# Mutating a nanobody against a DUF2325 domain-containing protein

An aspartate sits beside a histidine on an alanine-rich helix of the target, a DUF2325 domain-containing protein from Myxococcota. The binder is a nanobody modelled against this helix and nearby loops. All structures and binding effects here are computed, not measured.

Target sequence: MRVGIVGGLDRSEQSYQRAVRAMGHELEHHTGYMRGHASLELERLVDRSDLVVIVTEVNSHGAVQTTRRLLRERSRPAVLVRKLGLSRLVALVEDHASALAAAPGR

Starting nanobody: QVQLQESGGGLVQPGGSLRLSCAASGFTISSHSMSWVRQAPEKGLEWVSTILKLGGTKYYKDSVKGRFTVSRDNAKNTLYLQMNSLKPEDAAQYYCARVRPTSRPSGRGGFDLRGQGTQVTVSS

The two are predicted to dock like this:
């Protein structure tokens, strides 16, 4: 499973990567900082990811809104959390991985 | 004893609606991710929808998105599937199932509990 995280602290990325890779999954992180290509970057992240987690405490309004729109357009759930600690990330990954393993068709 | 009991199946016309229920006993439904699966003649078991234990996130098979809604009532310990705009292709035996936890990517889905099912028939 590929996990996309939008927002959160930049310094947390390495520990997120380690934990998700130890579970046998992959992680991509977008800071939530909006620049000239931000909509395309977010669209690519959404399309590459099986699970998208939006961290709202450390994010930009534009990134949250754009990511939610992209997921809605694709009829995909938005997973929003205020803070994303390591234990919560592991629990979310396990829960969503279990759901995907029980539903192998897209 | 731990069990799941489905109900609410029946015969409907195309475009009609049904609400399936799945009563859980012997465990707390909100502590597990739960799925609806179905089996039609000549086809294997087909996943329909899942509601996750964390945050109640919902996933749907593409062919039912916008028509089906999964939900649960924790006070009644019951899982529901609201089926609208039913098509002949939706005719099947419908089962609720409890998702087996796994943290690893796996080529196999798993359920550790399943009910006896309820029949949905869509007349042409």
């Amino acid at each position: 499973m590929r996990v996309g995280i939008v927002g959160g602290l930049d310094r947390s990325e390495q520990s997120y990567q380690r934990a998700v890779r130890a579970m046998g999954h992959e992680l991509e992180h977008h800071t939530g900082y909006m620049r000239g290509h931000a909509s395309l970057e977010l669209e690519r992240l959404v399309d590459r990811s099986d699970l998208v987690v939006i961290v709202t405490e450390v994010n930009s309004h534009g990134a949250v809104q754009t990511t939610r729109r992209l997921l809605r357009e694709r009829s995909r759930p938005a997973v929003l959390v205020r803070k994303l600690g390591l234990s919560r990330l592991v629990a979310l990954v396990e829960d969503h991985a279990s759901a995907l393993a029980a539903a192998p068709g897209r | 004893q731990v069990q799941l009991q489905e109900s609410g199946g029946g015969l409907v016309q195309p475009g009609g609606s049904l609400r399936l229920s799945c009563a859980a006993s012997g465990f707390t439904i909100s502590s597990h991710s739960m799925s609806w699966v179905r089996q039609a003649p000549e086809k294997g078991l087909e996943w329909v929808s899942t509601i996750l234990k964390l945050g109640g996130t919902k996933y749907y098979k593409d062919s039912v998105k916008g028509r089906f809604t999964v939900s649960r009532d924790n006070a009644k310990n019951t899982l529901y599937l609201q089926m609208n705009s039913l098509k002949p292709e939706d005719a099947a035996q419908y089962y609720c199932a409890r998702v087996r936890p796994t943290s690893r990517p796996s080529g196999r889905g798993g359920f550790d509990l399943r009910g006896q099912g309820t029949q949905v028939t869509v007349s042409s």

Numbering runs sequentially along each chain, without an antibody scheme. Initially, the binder's CDR2 covers that aspartate and histidine, target D95 and H96, while CDR3 meets target S98, A102 and the loop around H25. Each design is made from, and compared with, the working design, meaning the best so far.

## Design 1

Q: Is G55->D predicted to harm or help the complex?

A: It is predicted to help, and joins the working design. G55 in CDR2 has no steady contact, whereas aspartate hydrogen-bonds to target H96. Binder K53 also forms a salt bridge with target D95, and binder Y59 gains packing against target A99 and L100. These gains apparently outweigh placing another negative charge near D95.

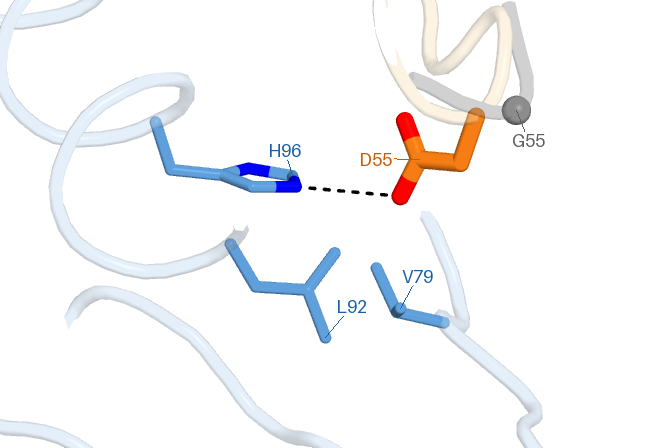
G55->D with target V79, L92 and H96, showing the old residue in gray, the new in orange and the target's in blue. Each close-up shows one of several predicted models, with close polar atoms joined by dashes; the text follows the consensus of the predictions, so the two can differ.

## Design 2

Q: Is F111->I affinity-enhancing, affinity-reducing or neutral?

A: Affinity-reducing, by prediction, so F111 stays. This CDR3 phenylalanine rests against target A102, a contact that isoleucine loses, probably for lack of reach. New packing between binder T50 and target A99 does not compensate.

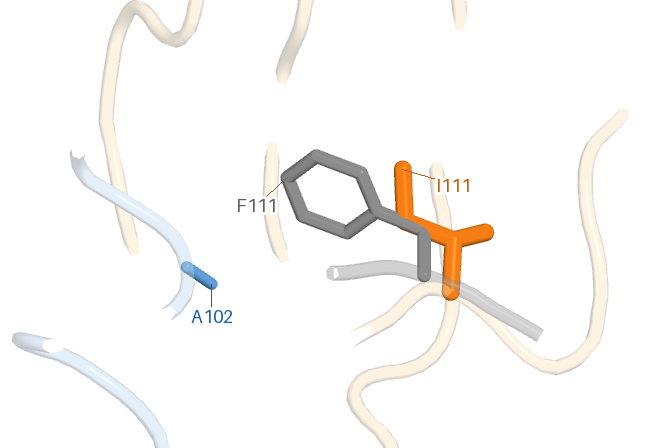
F111->I with target A102.

## Design 3

Q: Could L52->V cost the binder some grip?

A: No, the modelled grip tightens, and valine is kept. This CDR2 residue still lies against target D95 and H96 but gives up A99, which binder T50 now covers. Binder S33 loses its hydrogen bond to target D95. The shorter, branched side chain may fit the helix more comfortably.

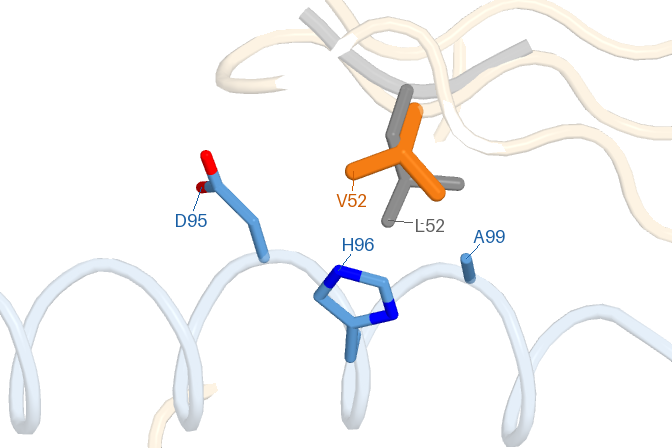
L52->V with target D95, H96 and A99.

## Design 4

Q: Should S33->N + P105->A bind worse than the working design?

A: No, it is expected to bind better, and both mutations carry forward. In CDR1, S33 only grazes target D95, while the longer asparagine hydrogen-bonds to its backbone. In CDR3, proline's packing against target G24 and H25 gives way to alanine's faint contact with M23. Neither mutation can be credited alone.

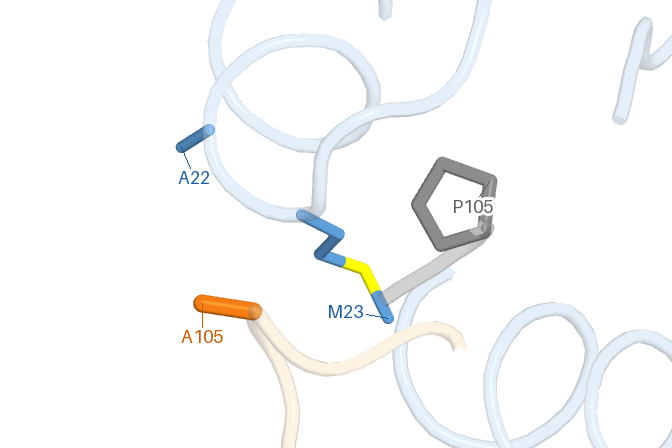
P105->A with target A22 and M23, the old binder laid onto the new pose.

## Design 5

Q: If L54->F + R104->E were made, would it lose grip?

A: No, its predicted grip is about the same, and neither mutation is kept. Phenylalanine in CDR2 preserves leucine's contacts with target A91, L92 and D95, and adds R88. Glutamate in CDR3 loses arginine's slight touch on target M23.

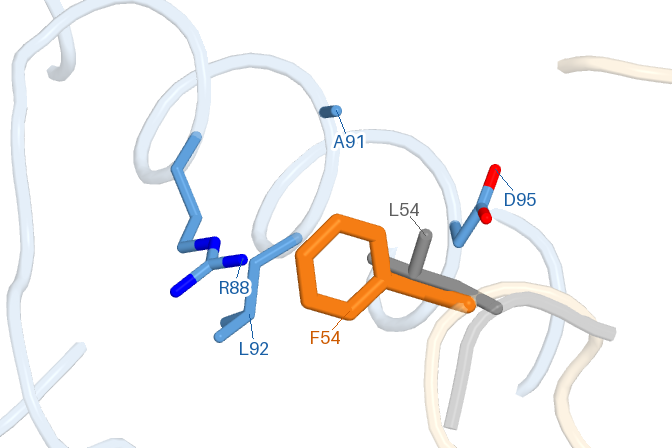
L54->F with target R88, A91, L92 and D95.

## Design 6

Q: Which tag fits N33->K: better, worse or tie?

A: Worse, by a large predicted margin, so N33 stays. Lysine keeps the hydrogen bond to target D95's backbone and adds others to E94's backbone and to S98. However, binder K53 loses its salt bridge with D95, and binder W47 leaves target R106. The new lysine may compete with K53 for the aspartate.

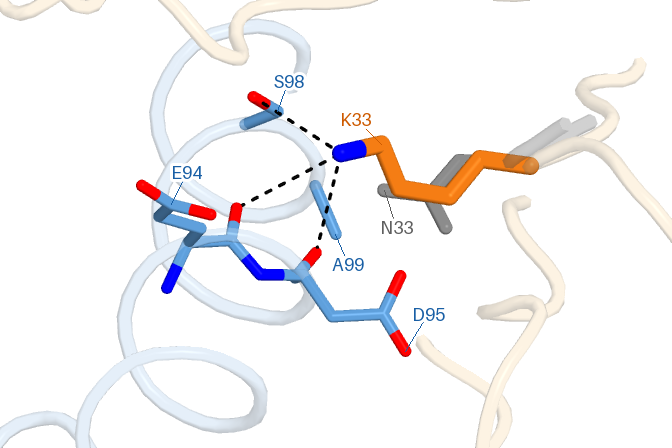
N33->K with target E94, D95, S98 and A99.

## Design 7

Q: Is K58->L harmful or helpful to the complex?

A: Neither; it is computed to be roughly neutral, and K58 remains. Both side chains merely brush target P77, suggesting that this CDR2 position contributes little.

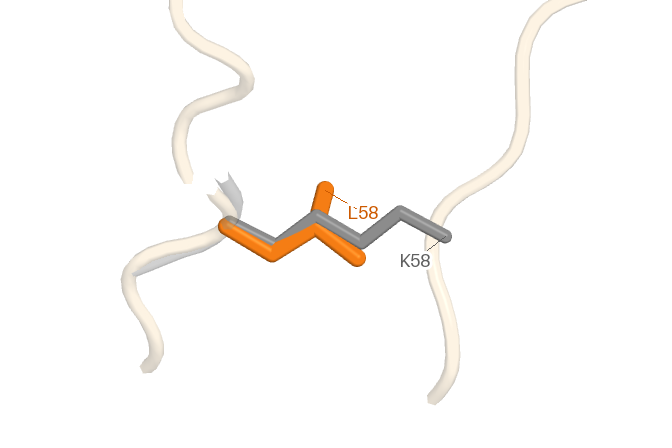
K58->L, with no target residue close enough to draw.

## Design 8

Q: Does T102->I + S103->K classify as affinity-enhancing, affinity-reducing or neutral?

A: Affinity-enhancing in the prediction, and both CDR3 mutations are kept. Threonine packs against and hydrogen-bonds to target S98; isoleucine holds S98 through packing and a backbone hydrogen bond, and also covers A97. Binder S103 has no steady contact, while lysine skims target M23 and E94. Nearby, binder A105 gains a backbone-to-backbone hydrogen bond with target M23 and packing against H25. The added nonpolar contact plausibly helps, though the two mutations are not separated.

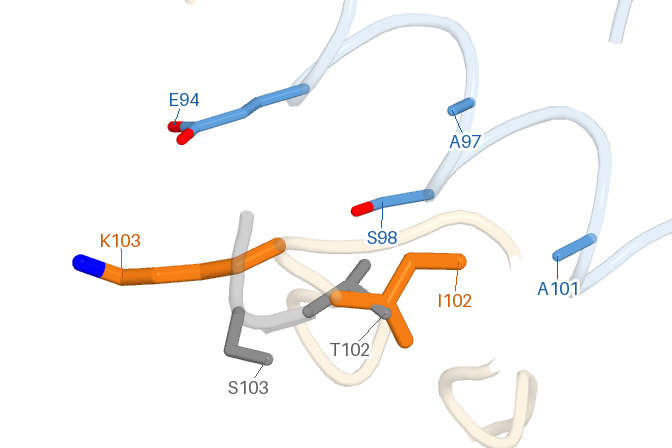
T102->I + S103->K with target E94, A97, S98 and A101.

## Design 9

Q: Could K53->H + L54->K cost the binder some grip?

A: Yes, the modelled grip loosens greatly, and both are dropped. Binder K53's salt bridge to target D95 disappears, as do binder L54's backbone hydrogen bond to D95 and its packing against A91, L92 and D95. Neither replacement makes steady contact, and the pose shifts. Mostly uncharged histidine is probably a poor partner for aspartate, and lysine a poor match for the nonpolar patch.

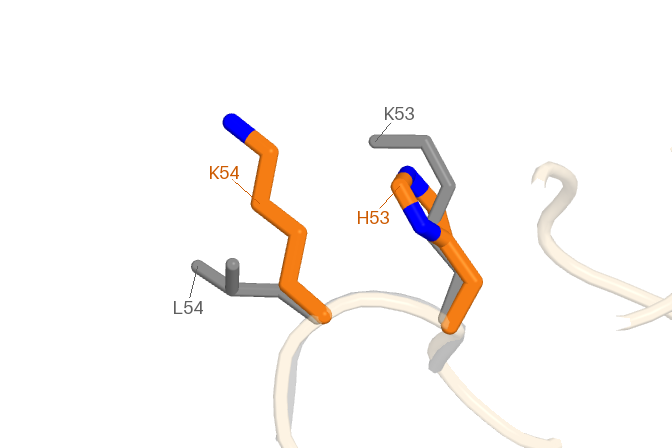
K53->H + L54->K, the old binder laid onto the new pose, with no target residue close enough to draw.

## Design 10

Q: Should D55->G + I102->T bind worse than the working design?

A: Yes, it is expected to bind worse, so neither reversal is kept. Glycine loses the hydrogen bond to target H96, and threonine loses the packing against target A97. This agrees with designs 1 and 8, without showing which loss matters more.

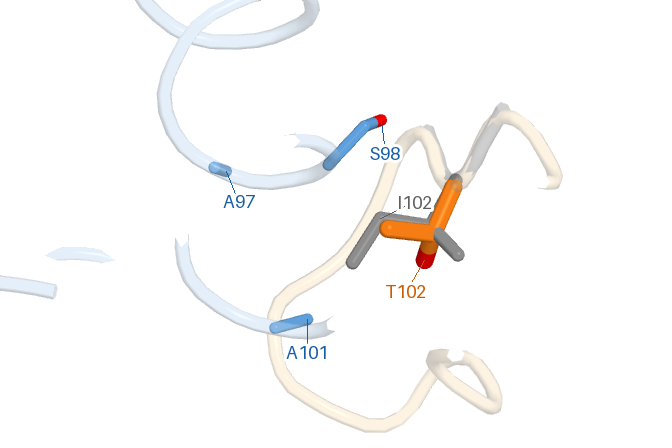
I102->T with target A97, S98 and A101.

## Design 11

Q: If D55->V + G110->F were made, would it lose grip?

A: Yes, its predicted grip loosens, and both are discarded. Valine trades the hydrogen bond to target H96 for packing against L92. Binder L54, perhaps displaced, loses target A91, L92 and its backbone hydrogen bond to D95. Phenylalanine in CDR3 rests on target A101 and A102, which glycine hardly reaches, and binder T57 gains a hydrogen bond to H96, but these gains fall short.

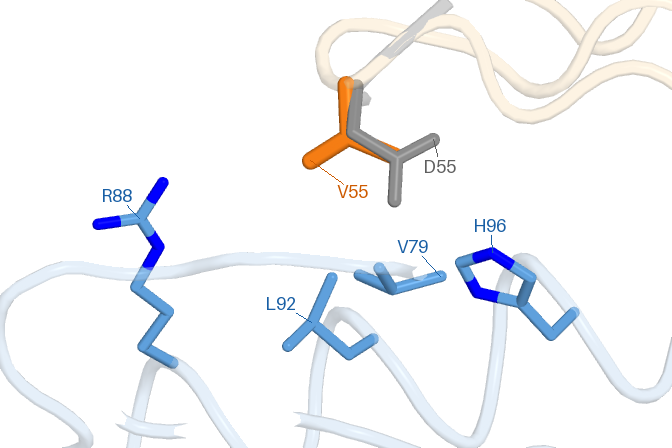
D55->V with target V79, R88, L92 and H96.

## Design 12

Q: Is V52->T better, worse or a tie?

A: A predicted tie, so V52 stays. Threonine keeps valine's contact with target H96 but not D95, while binder D55 gains packing against target L92. Its similar shape may explain the tolerance.

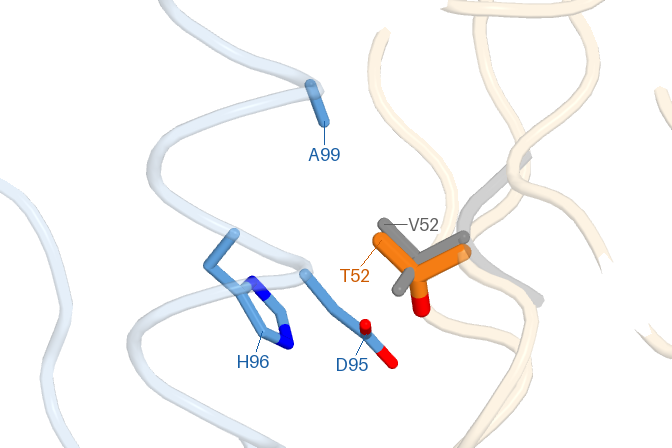
V52->T with target D95, H96 and A99.

## Design 13

Q: Is Y59->F + F111->L harmful or helpful?

A: It is predicted to be very harmful, and neither is kept. Without tyrosine's hydroxyl, this CDR2 ring loses its hydrogen bond to target H96. It still meets P77 and H96 but leaves A99 and L100. Leucine at binder position 111 scarcely reaches target A102, echoing design 2. Both mutations may contribute.

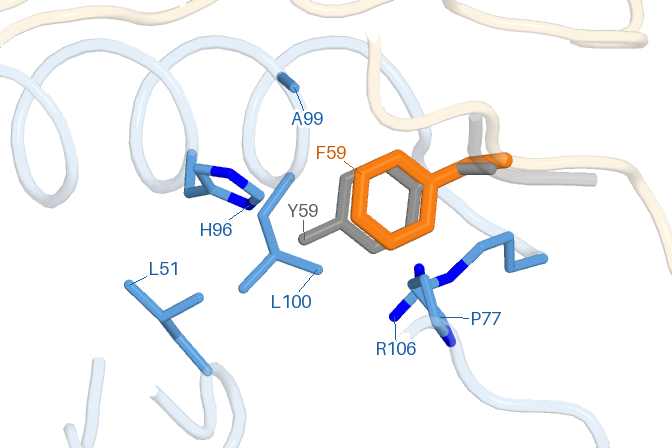
Y59->F with target P77, H96, A99 and L100.

## Design 14

Q: Is Y59->D + P101->G affinity-enhancing, affinity-reducing or neutral?

A: Strongly affinity-reducing by computation, and both are dropped. The variant cannot be placed reliably on the target, so its contacts are unknown. Aspartate removes a ring that spans target P77, H96, A99 and L100. Binder P101 only grazes target S98, but glycine might make CDR3 floppier.

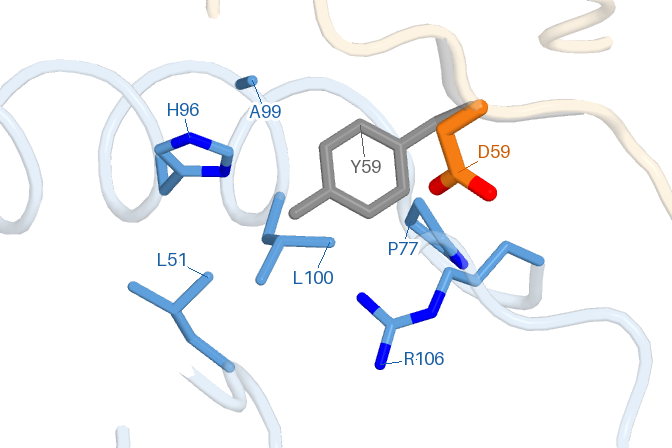
Y59->D laid onto the earlier design's pose, with target P77, H96, A99 and L100.

## Design 15

Q: Could V99->T cost the binder some grip?

A: No, the modelled grip stays much as before, and V99 remains. This CDR3 valine sits against target S98 and A102, which threonine touches only lightly. New packing of framework W47 against target A102 may offset that.

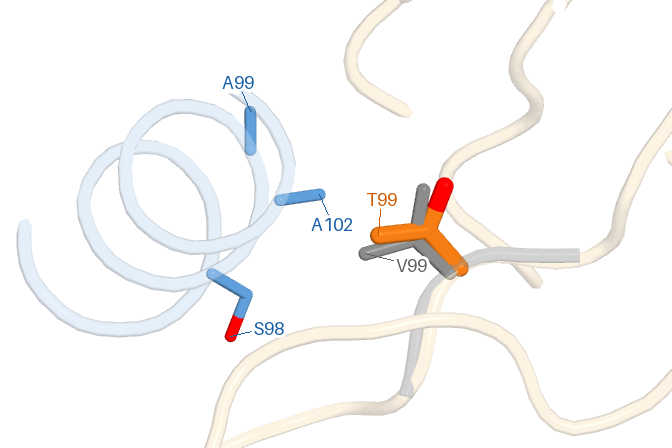
V99->T with target S98, A99 and A102.

## Design 16

Q: Should L54->Y bind worse than the working design?

A: No, predicted binding is about the same, and L54 stays. Tyrosine retains leucine's contacts with target A91, L92 and D95, and adds R88. As in design 5, reaching R88 brings no evident benefit.

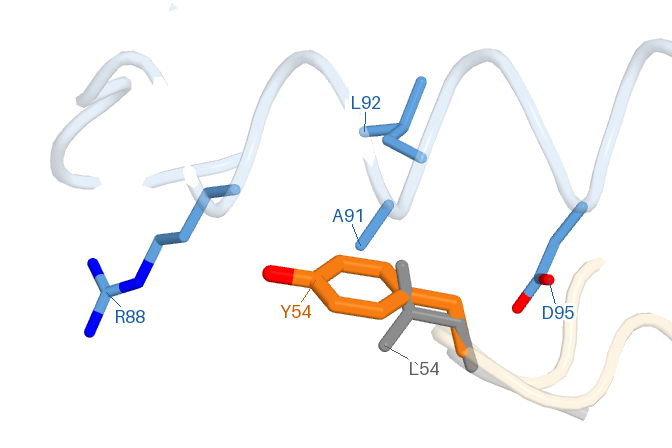
L54->Y with target R88, A91, L92 and D95.

## Design 17

Q: Which tag fits S31->D: better, worse or tie?

A: A computed tie, so S31 stays. Neither residue at this CDR1 position makes steady contact with the target, and the loss of binder R104's packing against target M23 seems to matter little.

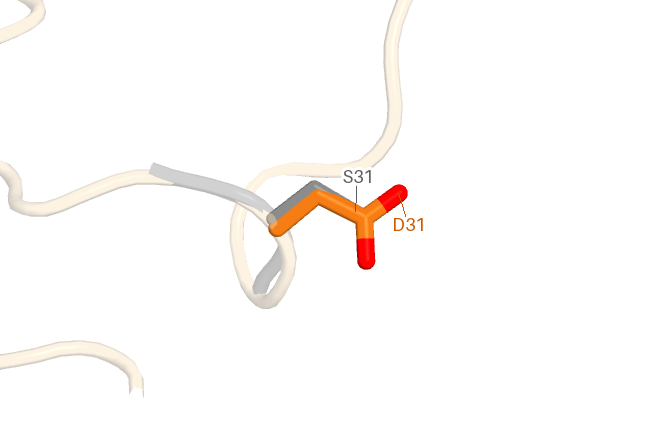
S31->D, with no target residue close enough to draw.

## What the target wants from a binder

The best overall is design 8, carrying S33->N + L52->V + G55->D + T102->I + S103->K + P105->A. It is predicted to bind far better than the starting nanobody, with a confidently modelled interface.

Final nanobody: QVQLQESGGGLVQPGGSLRLSCAASGFTISSHNMSWVRQAPEKGLEWVSTIVKLDGTKYYKDSVKGRFTVSRDNAKNTLYLQMNSLKPEDAAQYYCARVRPIKRASGRGGFDLRGQGTQVTVSS

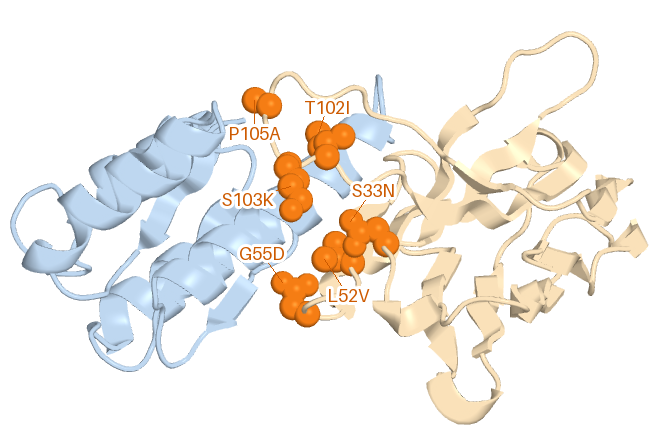
The final complex, with the target pale blue, the binder pale orange and side chains that differ from the start as orange spheres.

The predictions favor a CDR2 built around target D95 and H96. On the binder, that means K53 for the salt bridge, D55 and Y59 for hydrogen bonds to the histidine, and compact valine or threonine at 52. Position 54 suits leucine or an aromatic ring over target A91 and L92. In CDR3, they favor nonpolar I102 and F111 against target A97 and A102, respectively. Binder N33 adds a hydrogen bond to the helix backbone, though it and I102 are favored only as parts of paired mutations.

The predictions argue against lysine at binder position 33 and smaller aliphatic residues at 111. Paired mutations that remove D55, Y59, or K53 and L54 together also fare poorly, while the substitutions tried at 31, 58 and 99 make little difference. Extra contacts appear not to pay when they disturb the existing hold on target D95 and H96.